Mutational analysis of a minibinder against a bacterial nucleotidyltransferase domain

The starting design is an 84-residue minibinder, modelled with several of its strands and loops lying against a bacterial nucleotidyltransferase domain-containing protein. All structures and changes in binding described here come from computation, and none has been confirmed by measurement.

Target: MTDRDRDIARQFKAVIERCGVPVVKLILYGSRARGDATDESDLDLMVVLESADPDFDEAVERVAWQVGFDSGIVVSTVVFTRDELEKSPLRCSPFVNTVQREGIAV

Starting design: MIIVKIYNENSGDSEIFKFPDLPINYFEFDGVEFVAVLDKLGVYFVAAIDDDGEYVRSDPDGENTQTFEDADDGSIFHLEVYEQ

Backbone model:
């Protein structure tokens, strides 16, 4: 993960927090976290929220688009709640396990 | 529709389970409880459920395939999970 990748992810986090989105944590994953990314690679983010709301999902998508446009990189997001990761069968998702193993907290 | 094909290597038992388009589907095979789950990326996976009610992951071994080893008797279950 480059310093630029971290700065973009931190900008994304700060903006959604200012929109009132209840962020528990933000995790950068995928090729940029592994260190095998190209300039064309997506910036992949897992957004962990305290609670679910369609308005939060919309805000996450809107800010991802804007930050991606401003940065020249596609920002791709997936949204989970804390309860989904701790108390549901989704805690056993191979995808979730990979992000927990390879991801970098921002 | 979610299809789970399951085979117990140790017993030789096999079965095909068919579920409606629901994100979470419980089933039992050879005395082990399982749950077939559609994750948020549209990918299906199966988890086992232990005697305490805790979800135990199966190990992915291919795009649609997983393996689960039962800690109690060492039975090895091979699972294929996909949408039809």
């Amino acid at each position: 993960m480059t310093d630029r990748d971290r700065d973009i992810a931190r900008q994304f986090k700060a903006v959604i927090e200012r929109c009132g989105v209840p962020v528990v944590k933000l995790i950068l994953y995928g090729s940029r976290a592994r260190g095998d990314a190209t300039d064309e690679s997506d910036l992949d983010l897992m957004v962990v929220l305290e609670s679910a709301d369609p308005d939060f999902d919309e805000a996450v998508e809107r800010v991802a688009w804007q930050v991606g446009f401003d940065s020249g990189i596609v920002v791709s997001t997936v949204v989970f709640t804390r309860d989904e990761l701790e108390k549901s069968p989704l805690r056993c998702s191979p995808f979730v396990n990979t992000v927990q193993r390879e991801g970098i907290a921002v | 529709m979610i299809i789970v094909k399951i085979y117990n290597e140790n017993s030789g038992d096999s079965e095909i389970f068919k579920f409606p388009d629901l994100p979470i589907n419980y089933f039992e095979f050879d005395g082990v409880e399982f749950v077939a789950v559609l994750d948020k990326l549209g990918v299906y996976f199966v988890a086992a459920i232990d005697d305490d009610g805790e979800y135990v992951r199966s190990d992915p071994d291919g795009e649609n395939t997983q393996t689960f080893e039962d800690a109690d008797d060492g039975s090895i279950f091979h699972l294929e999970v996909y949408e039809q």

The binder sits mainly on the target's partly helical stretch from S88 to F95. Binder I24 and V37 rest on target P89, A47 and R57 on C92, and L41 on F95, while F45 spans C92, S93 and P94. Binder Y55 lies against target S88 and P89 and makes a backbone hydrogen bond to R91. Binder K40 reaches a target strand at V79 and F80 and pairs with E84. Each design is compared with the template, the best design up to that point, which is initially the starting design.

1. The mutations are V to E at position 35 and F to A at position 45, both in strands. Binder V35 only grazes target P89, whereas F45 covers C92, S93 and P94. The result is a large predicted loss, with no reliable binding arrangement. Removing the ring probably leaves a gap, and a carboxylate suits proline poorly, but the two effects cannot be separated.

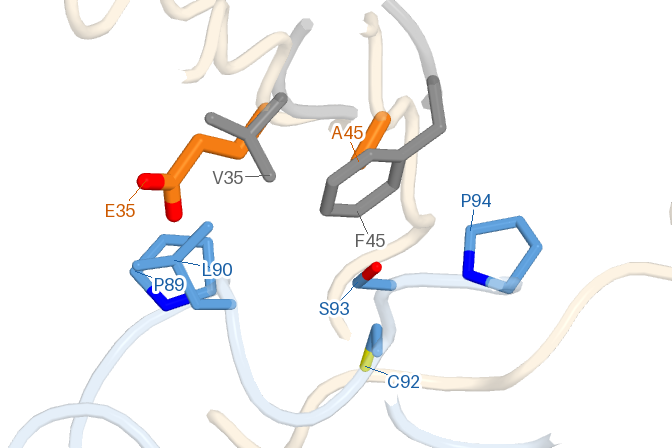
F to A at 45 and V to E at 35, laid onto the template's pose near target P89, L90, C92, S93 and P94, with old side chains gray, new ones orange and target residues blue. In every panel, a dashed line is a polar contact in that particular model; the text follows the consensus of the predictions, so the two can differ.

2. A binder loop takes P to A at position 60, where the proline has no consistent target contact. Predicted affinity rises, and this design becomes the template. A60 now lies against target P94. Alanine may free the loop's backbone enough to bring a small nonpolar group up to the target's proline ring.

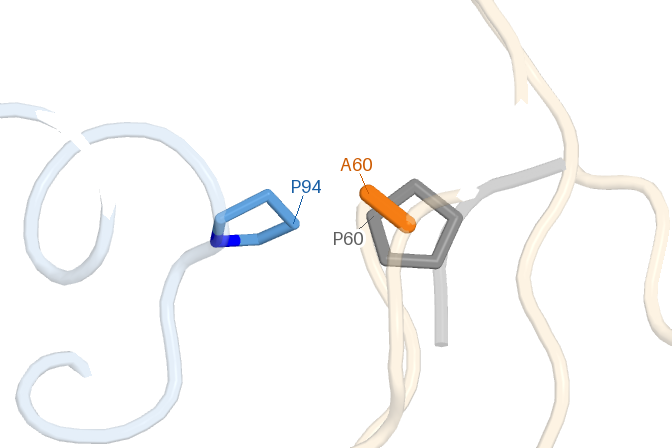
P to A at position 60, with target P94.

3. This design combines L to F at position 41 with F to L at position 45. Binder L41 touches target F95, and F45 now covers L90 as well as C92, S93 and P94. The pair is predicted to weaken binding greatly, and the complex cannot be modelled with confidence. Both positions remain hydrophobic, so shape is the likely difficulty, whether from extra bulk at 41 or the missing flat ring at 45.

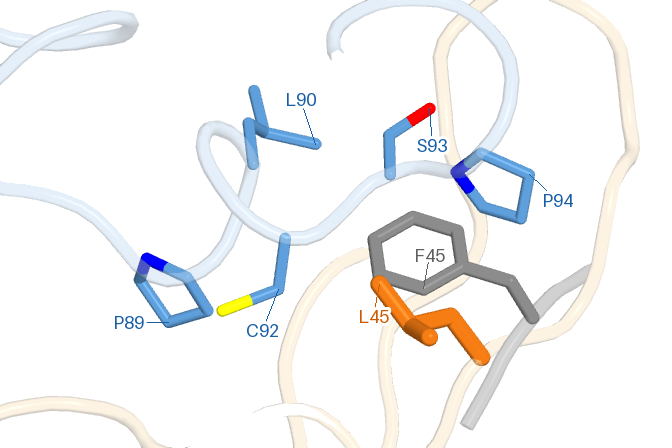
F to L at position 45, with target P89, L90, C92, S93 and P94.

4. The binder's loops receive L to I at position 41 and E to P at position 63. L41 rests on target F95, while E63 makes no lasting contact. There is a predicted gain, and both mutations enter the template. I41 keeps the F95 contact and P63 stays off the target, while binder D39 gains a hydrogen bond to target S93 and F45 extends to P89. Isoleucine, which branches nearer the backbone, may seat its loop better, although the proline could also contribute.

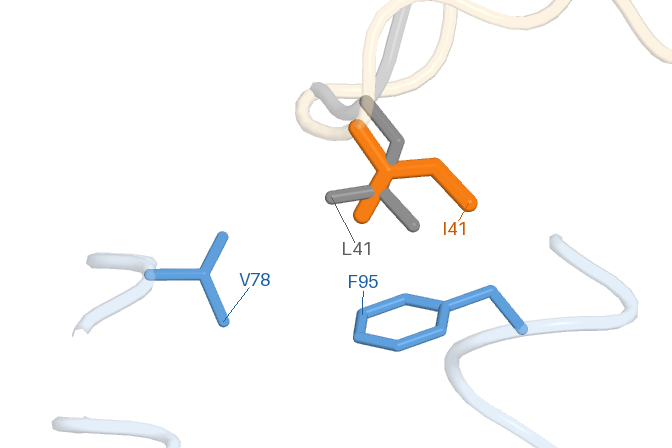
L to I at position 41, with target V78 and F95.

5. Next come L to F at position 38 and D to L at position 61. Binder L38, in a strand, brushes target L90, and the loop residue D61 lies against P94. Predicted affinity falls. F38 reaches L90 no better, and L61 leaves P94, although binder R57 gains a hydrogen bond to target Q100. The added hydrophobic surface apparently finds nothing to cover, and the lost P94 contact may account for the decline.

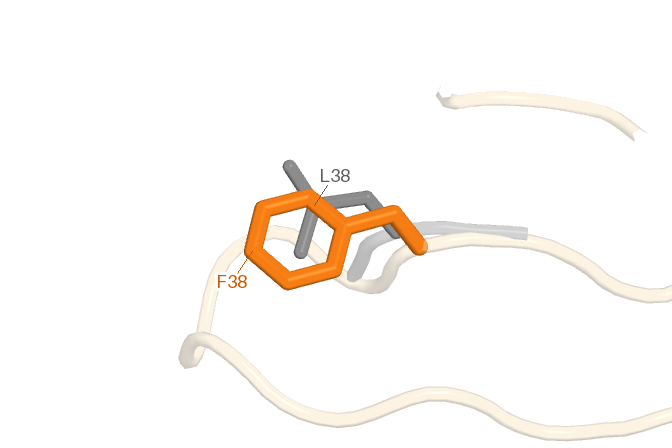
L to F at position 38, with no target residue close enough to draw.

6. Here I to L at position 41 accompanies Y to I at position 55. Binder I41 touches target F95, while Y55 lies on S88 and P89 and bonds to R91 through its backbone. The mutations are predicted to weaken binding sharply, leaving no dependable model of the complex. Isoleucine may be unable to replace the broad tyrosine ring, but the return to leucine at 41 could also be responsible.

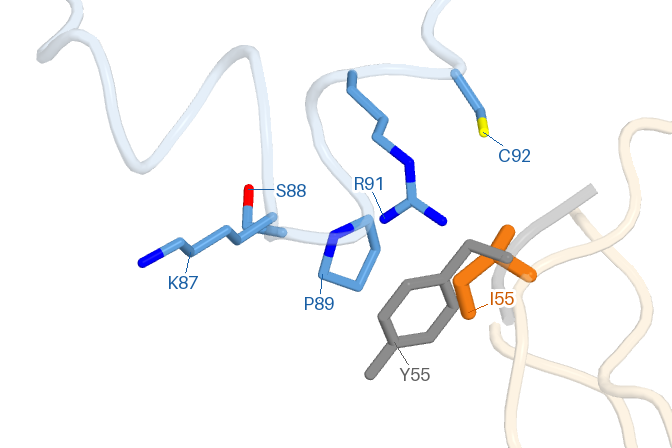
Y to I at position 55, with target K87, S88, P89, R91 and C92.

7. Two binder strands are altered, by I to V at position 24 and L to I at position 79. Neither residue holds a steady target contact in this template. Predicted affinity is essentially unchanged, and the template stands. The replacements also stay off the target, as might be expected of such conservative changes. Elsewhere, binder R57 settles against target N97 and A60 renews its contact with P94, without evident benefit.

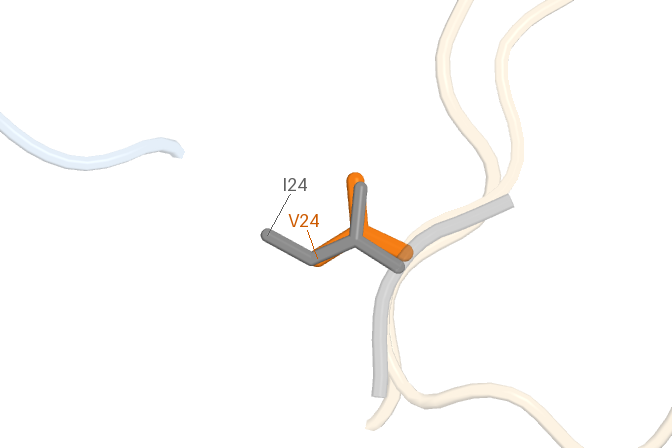
I to V at position 24, with no target residue close enough to draw.

8. The design carries K to Q at position 40 and F to S at position 45. Binder K40 hydrogen-bonds to the backbone of target V79, lies along F80 and L90, and forms a salt bridge with E84. F45 covers target P89, L90 and C92 through P94. A large predicted loss follows, and the binder's placement becomes uncertain. Glutamine lacks the charge for a salt bridge and serine offers little nonpolar surface, so either could explain it.

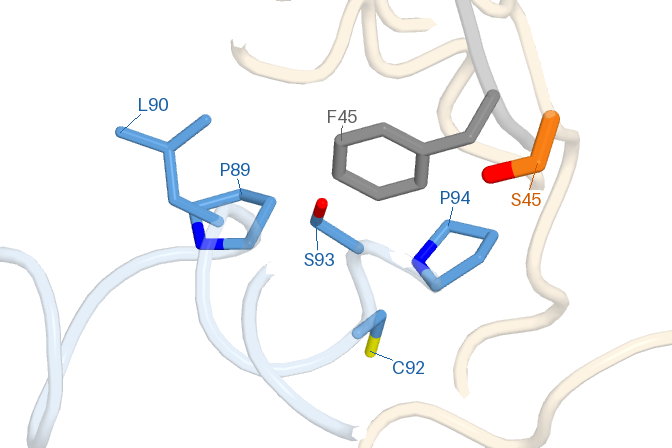
F to S at position 45, with target P89, L90, C92, S93 and P94.

9. D to S at position 39 is paired with R to K at position 57. Binder D39 hydrogen-bonds to target S93, while R57 rests on C92 and hydrogen-bonds to N97 and the R91 backbone. Predicted affinity falls steeply, and no trustworthy arrangement emerges. Serine may be too short to reach S93, and lysine keeps arginine's charge without its spread of hydrogen-bond donors. Their separate costs are unknown.

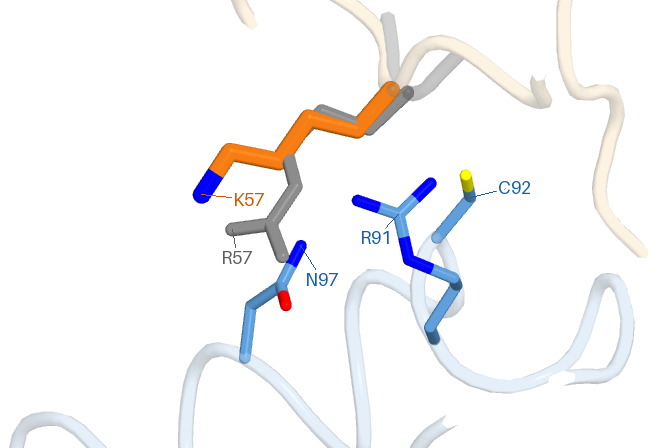
R to K at position 57, with target R91, C92 and N97.

10. The mutations are F to W at position 34, in a binder strand, and S to A at position 58, in a loop. Neither residue engages the target consistently. Together they are predicted to strengthen binding, and the design becomes the template. W34 and A58 remain off the target, while binder A60 gains contact with target P94 and F45 gives up P89. These contacts do not readily explain the gain, which may arise within the binder's own fold.

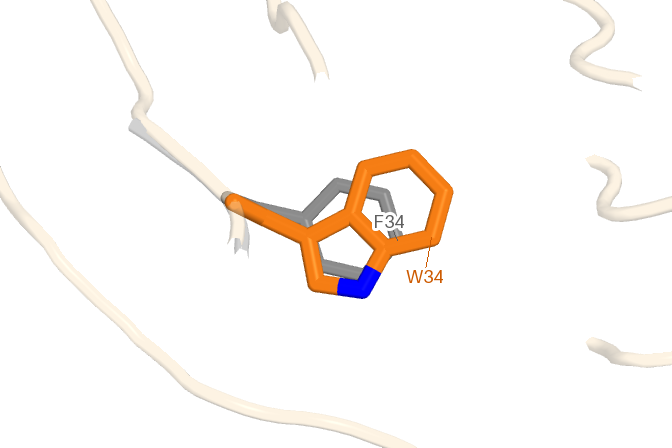
F to W at position 34, with no target residue close enough to draw.

11. A single mutation, V to R at position 43, replaces a binder strand residue with no regular target contact. It brings a predicted loss. R43 does not engage the target either, yet the interface shifts. Binder I24 and V35 meet target P89, and binder E54 forms a salt bridge with R91, while K40 and F45 leave L90 and A47 leaves C92. Valine favors strands and probably helps position the contact residues around it.

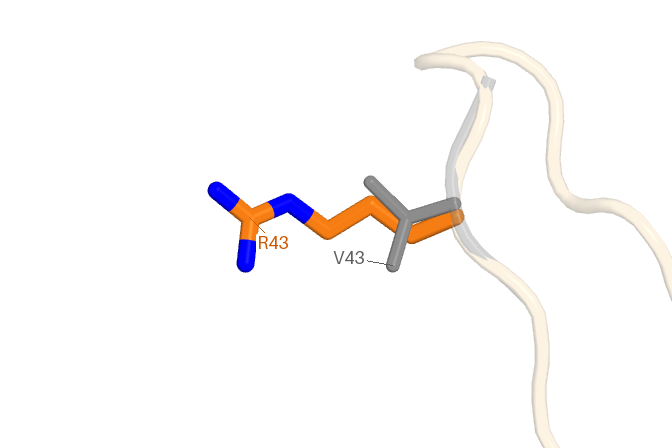
V to R at position 43, with no target residue close enough to draw.

12. I to L at position 41 is now made alone, where binder I41 lies against target F95. Predicted affinity falls markedly. L41 still touches F95, but binder D39 loses its bond to target S93, and K40 and F45 leave L90. The P89 and R91 contacts of design 11 reappear. Since the residues are isomers, the branching of isoleucine probably sets the loop's fit. This supports a role for I41 in design 4 and means that design 6 cannot be blamed on position 55 alone.

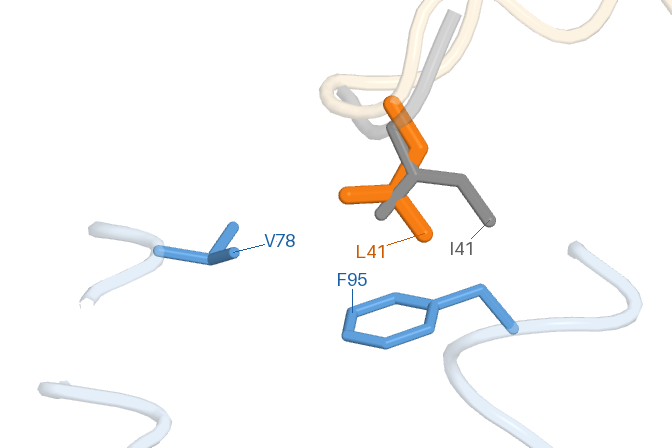
I to L at position 41, with target V78 and F95.

13. D to N at position 13 and D to N at position 70 neutralize binder strand residues that lack steady target contacts. The prediction shows no appreciable change, and the template is retained. Neither asparagine engages the target, which suggests that these charges matter little to the interface.

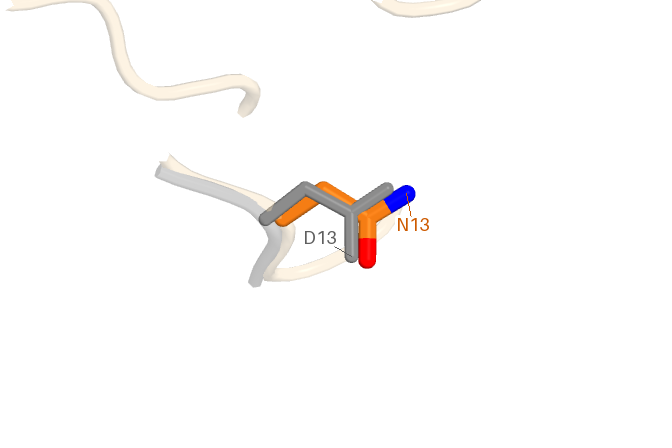
D to N at position 13, with no target residue close enough to draw.

14. This design joins V to R at position 43 with F to Y at position 77, both at binder strand sites without persistent target contact. It is predicted to weaken binding. Neither new residue engages the target. The shift toward target P89 and R91 recurs, and the binder's hold on L90 and its bond to S93 are lost. R43 alone produces a similar result, so Y77 need not be at fault.

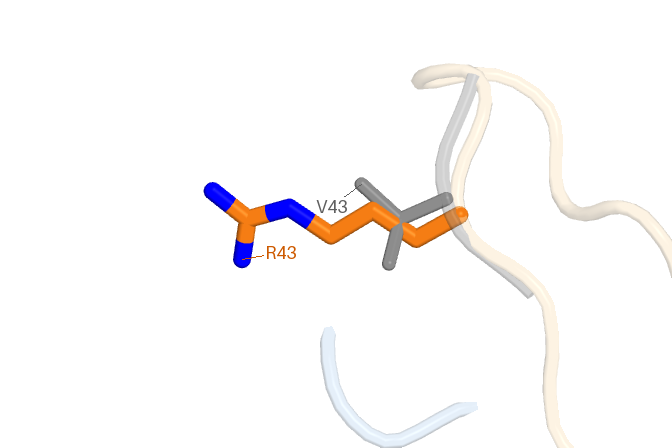
V to R at position 43, with no target residue close enough to draw.

15. V to N at position 43 is combined with R to I at position 57. Binder V43 is off the interface, whereas R57 lies against target C92 and N97 and hydrogen-bonds to the latter. The outcome is a predicted loss. N43 makes no steady contact, I57 touches target P94 instead, and the rest of the interface shifts as in design 14. Isoleucine's side chain cannot bond to N97, but the familiar shift suggests that replacing V43 also contributes.

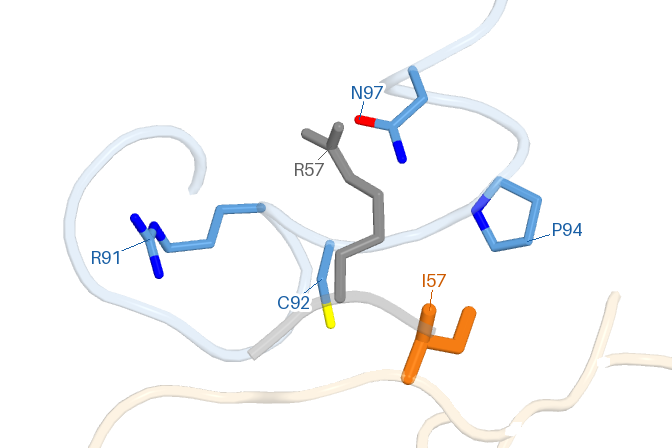
R to I at position 57, with target R91, C92, P94 and N97.

16. Two binder strands acquire negative charge through V to E at position 32 and S to E at position 75. Neither original residue has a stable target contact. Predicted affinity falls. The glutamates stay off the target, and the only new contact is binder Y55 against target R91, so the contacts leave the loss unexplained.

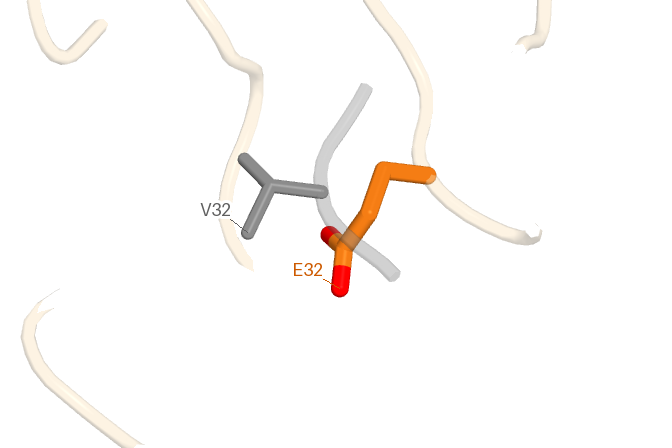
V to E at position 32, with no target residue close enough to draw.

17. I to V at position 24 is made by itself, at a binder site that does not steadily touch the target. Predicted affinity stays about level, and the template is kept. V24 remains off the target, and binder K40 loses its contact with target L90. As in design 7, the smaller side chain seems to be tolerated.

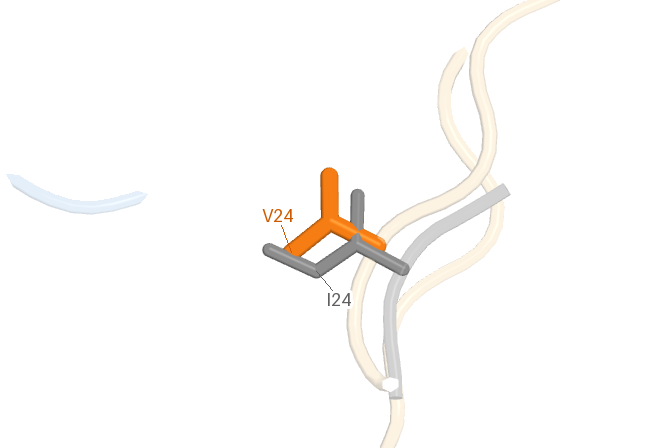
I to V at position 24, with no target residue close enough to draw.

18. Neighbors in one binder strand are changed, with L to N at position 38 and D to T at position 39. L38 makes glancing contact with target L90, and D39 hydrogen-bonds to S93. The predicted loss is large, and the binder cannot be placed reliably. Asparagine may unsettle the strand, or threonine may fail to reproduce the aspartate's bond.

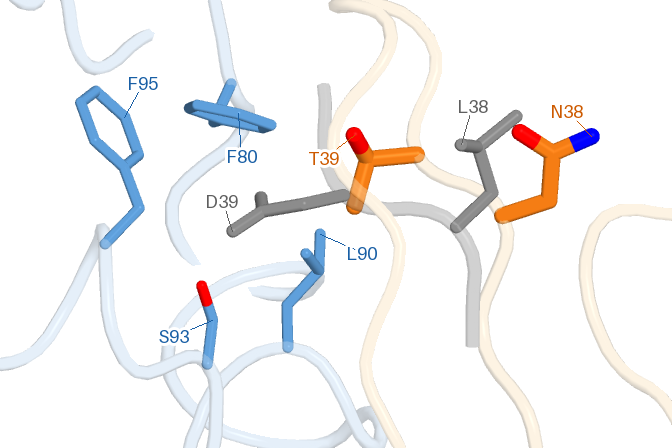
L to N at 38 and D to T at 39, with target F80, L90, S93 and F95.

The best design overall is design 10, which has a confidently modelled interface and far higher predicted affinity than the start. It carries F to W at position 34, L to I at position 41, S to A at position 58, P to A at position 60 and E to P at position 63.

Final design: MIIVKIYNENSGDSEIFKFPDLPINYFEFDGVEWVAVLDKIGVYFVAAIDDDGEYVRADADGPNTQTFEDADDGSIFHLEVYEQ

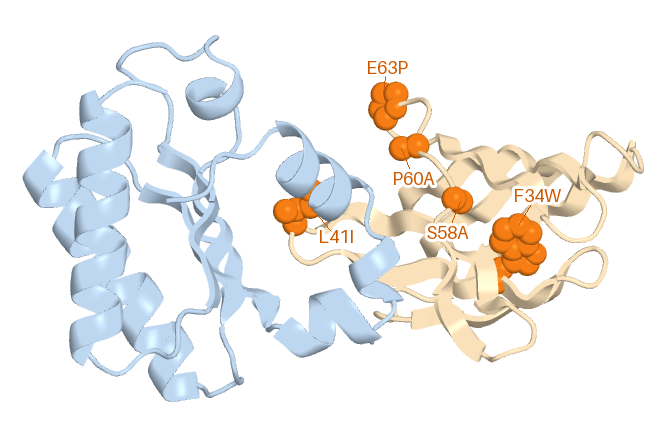
The final complex, with the target pale blue, the binder pale orange and side chains that differ from the start as orange spheres.

The predictions favor a binder that fits closely over the target from S88 to F95. The clearest preferences, each shown by a single mutation, are isoleucine over leucine at binder position 41 against target F95, alanine over proline at 60 beside P94, and valine over arginine at 43 just off the interface. An aromatic ring appears suited to position 45, over target L90 and C92 through P94, and to position 55, over S88 and P89. Binder V37 and A47 add compact nonpolar contacts with target P89 and C92. Around these, the favored polar groups are lysine at 40 for target E84 and the V79 backbone, aspartate at 39 for S93, and arginine at 57 for N97. The evidence for 39, 40, 45, 55 and 57 is less direct, because each is changed only alongside another mutation.

The predictions argue against shrinking the aromatic side chains, replacing those polar groups, or putting a polar residue at binder position 43. They also disfavor a fit that gains contacts at target P89 and R91 while surrendering L90 and S93, since the added salt bridge does not make up for what is lost.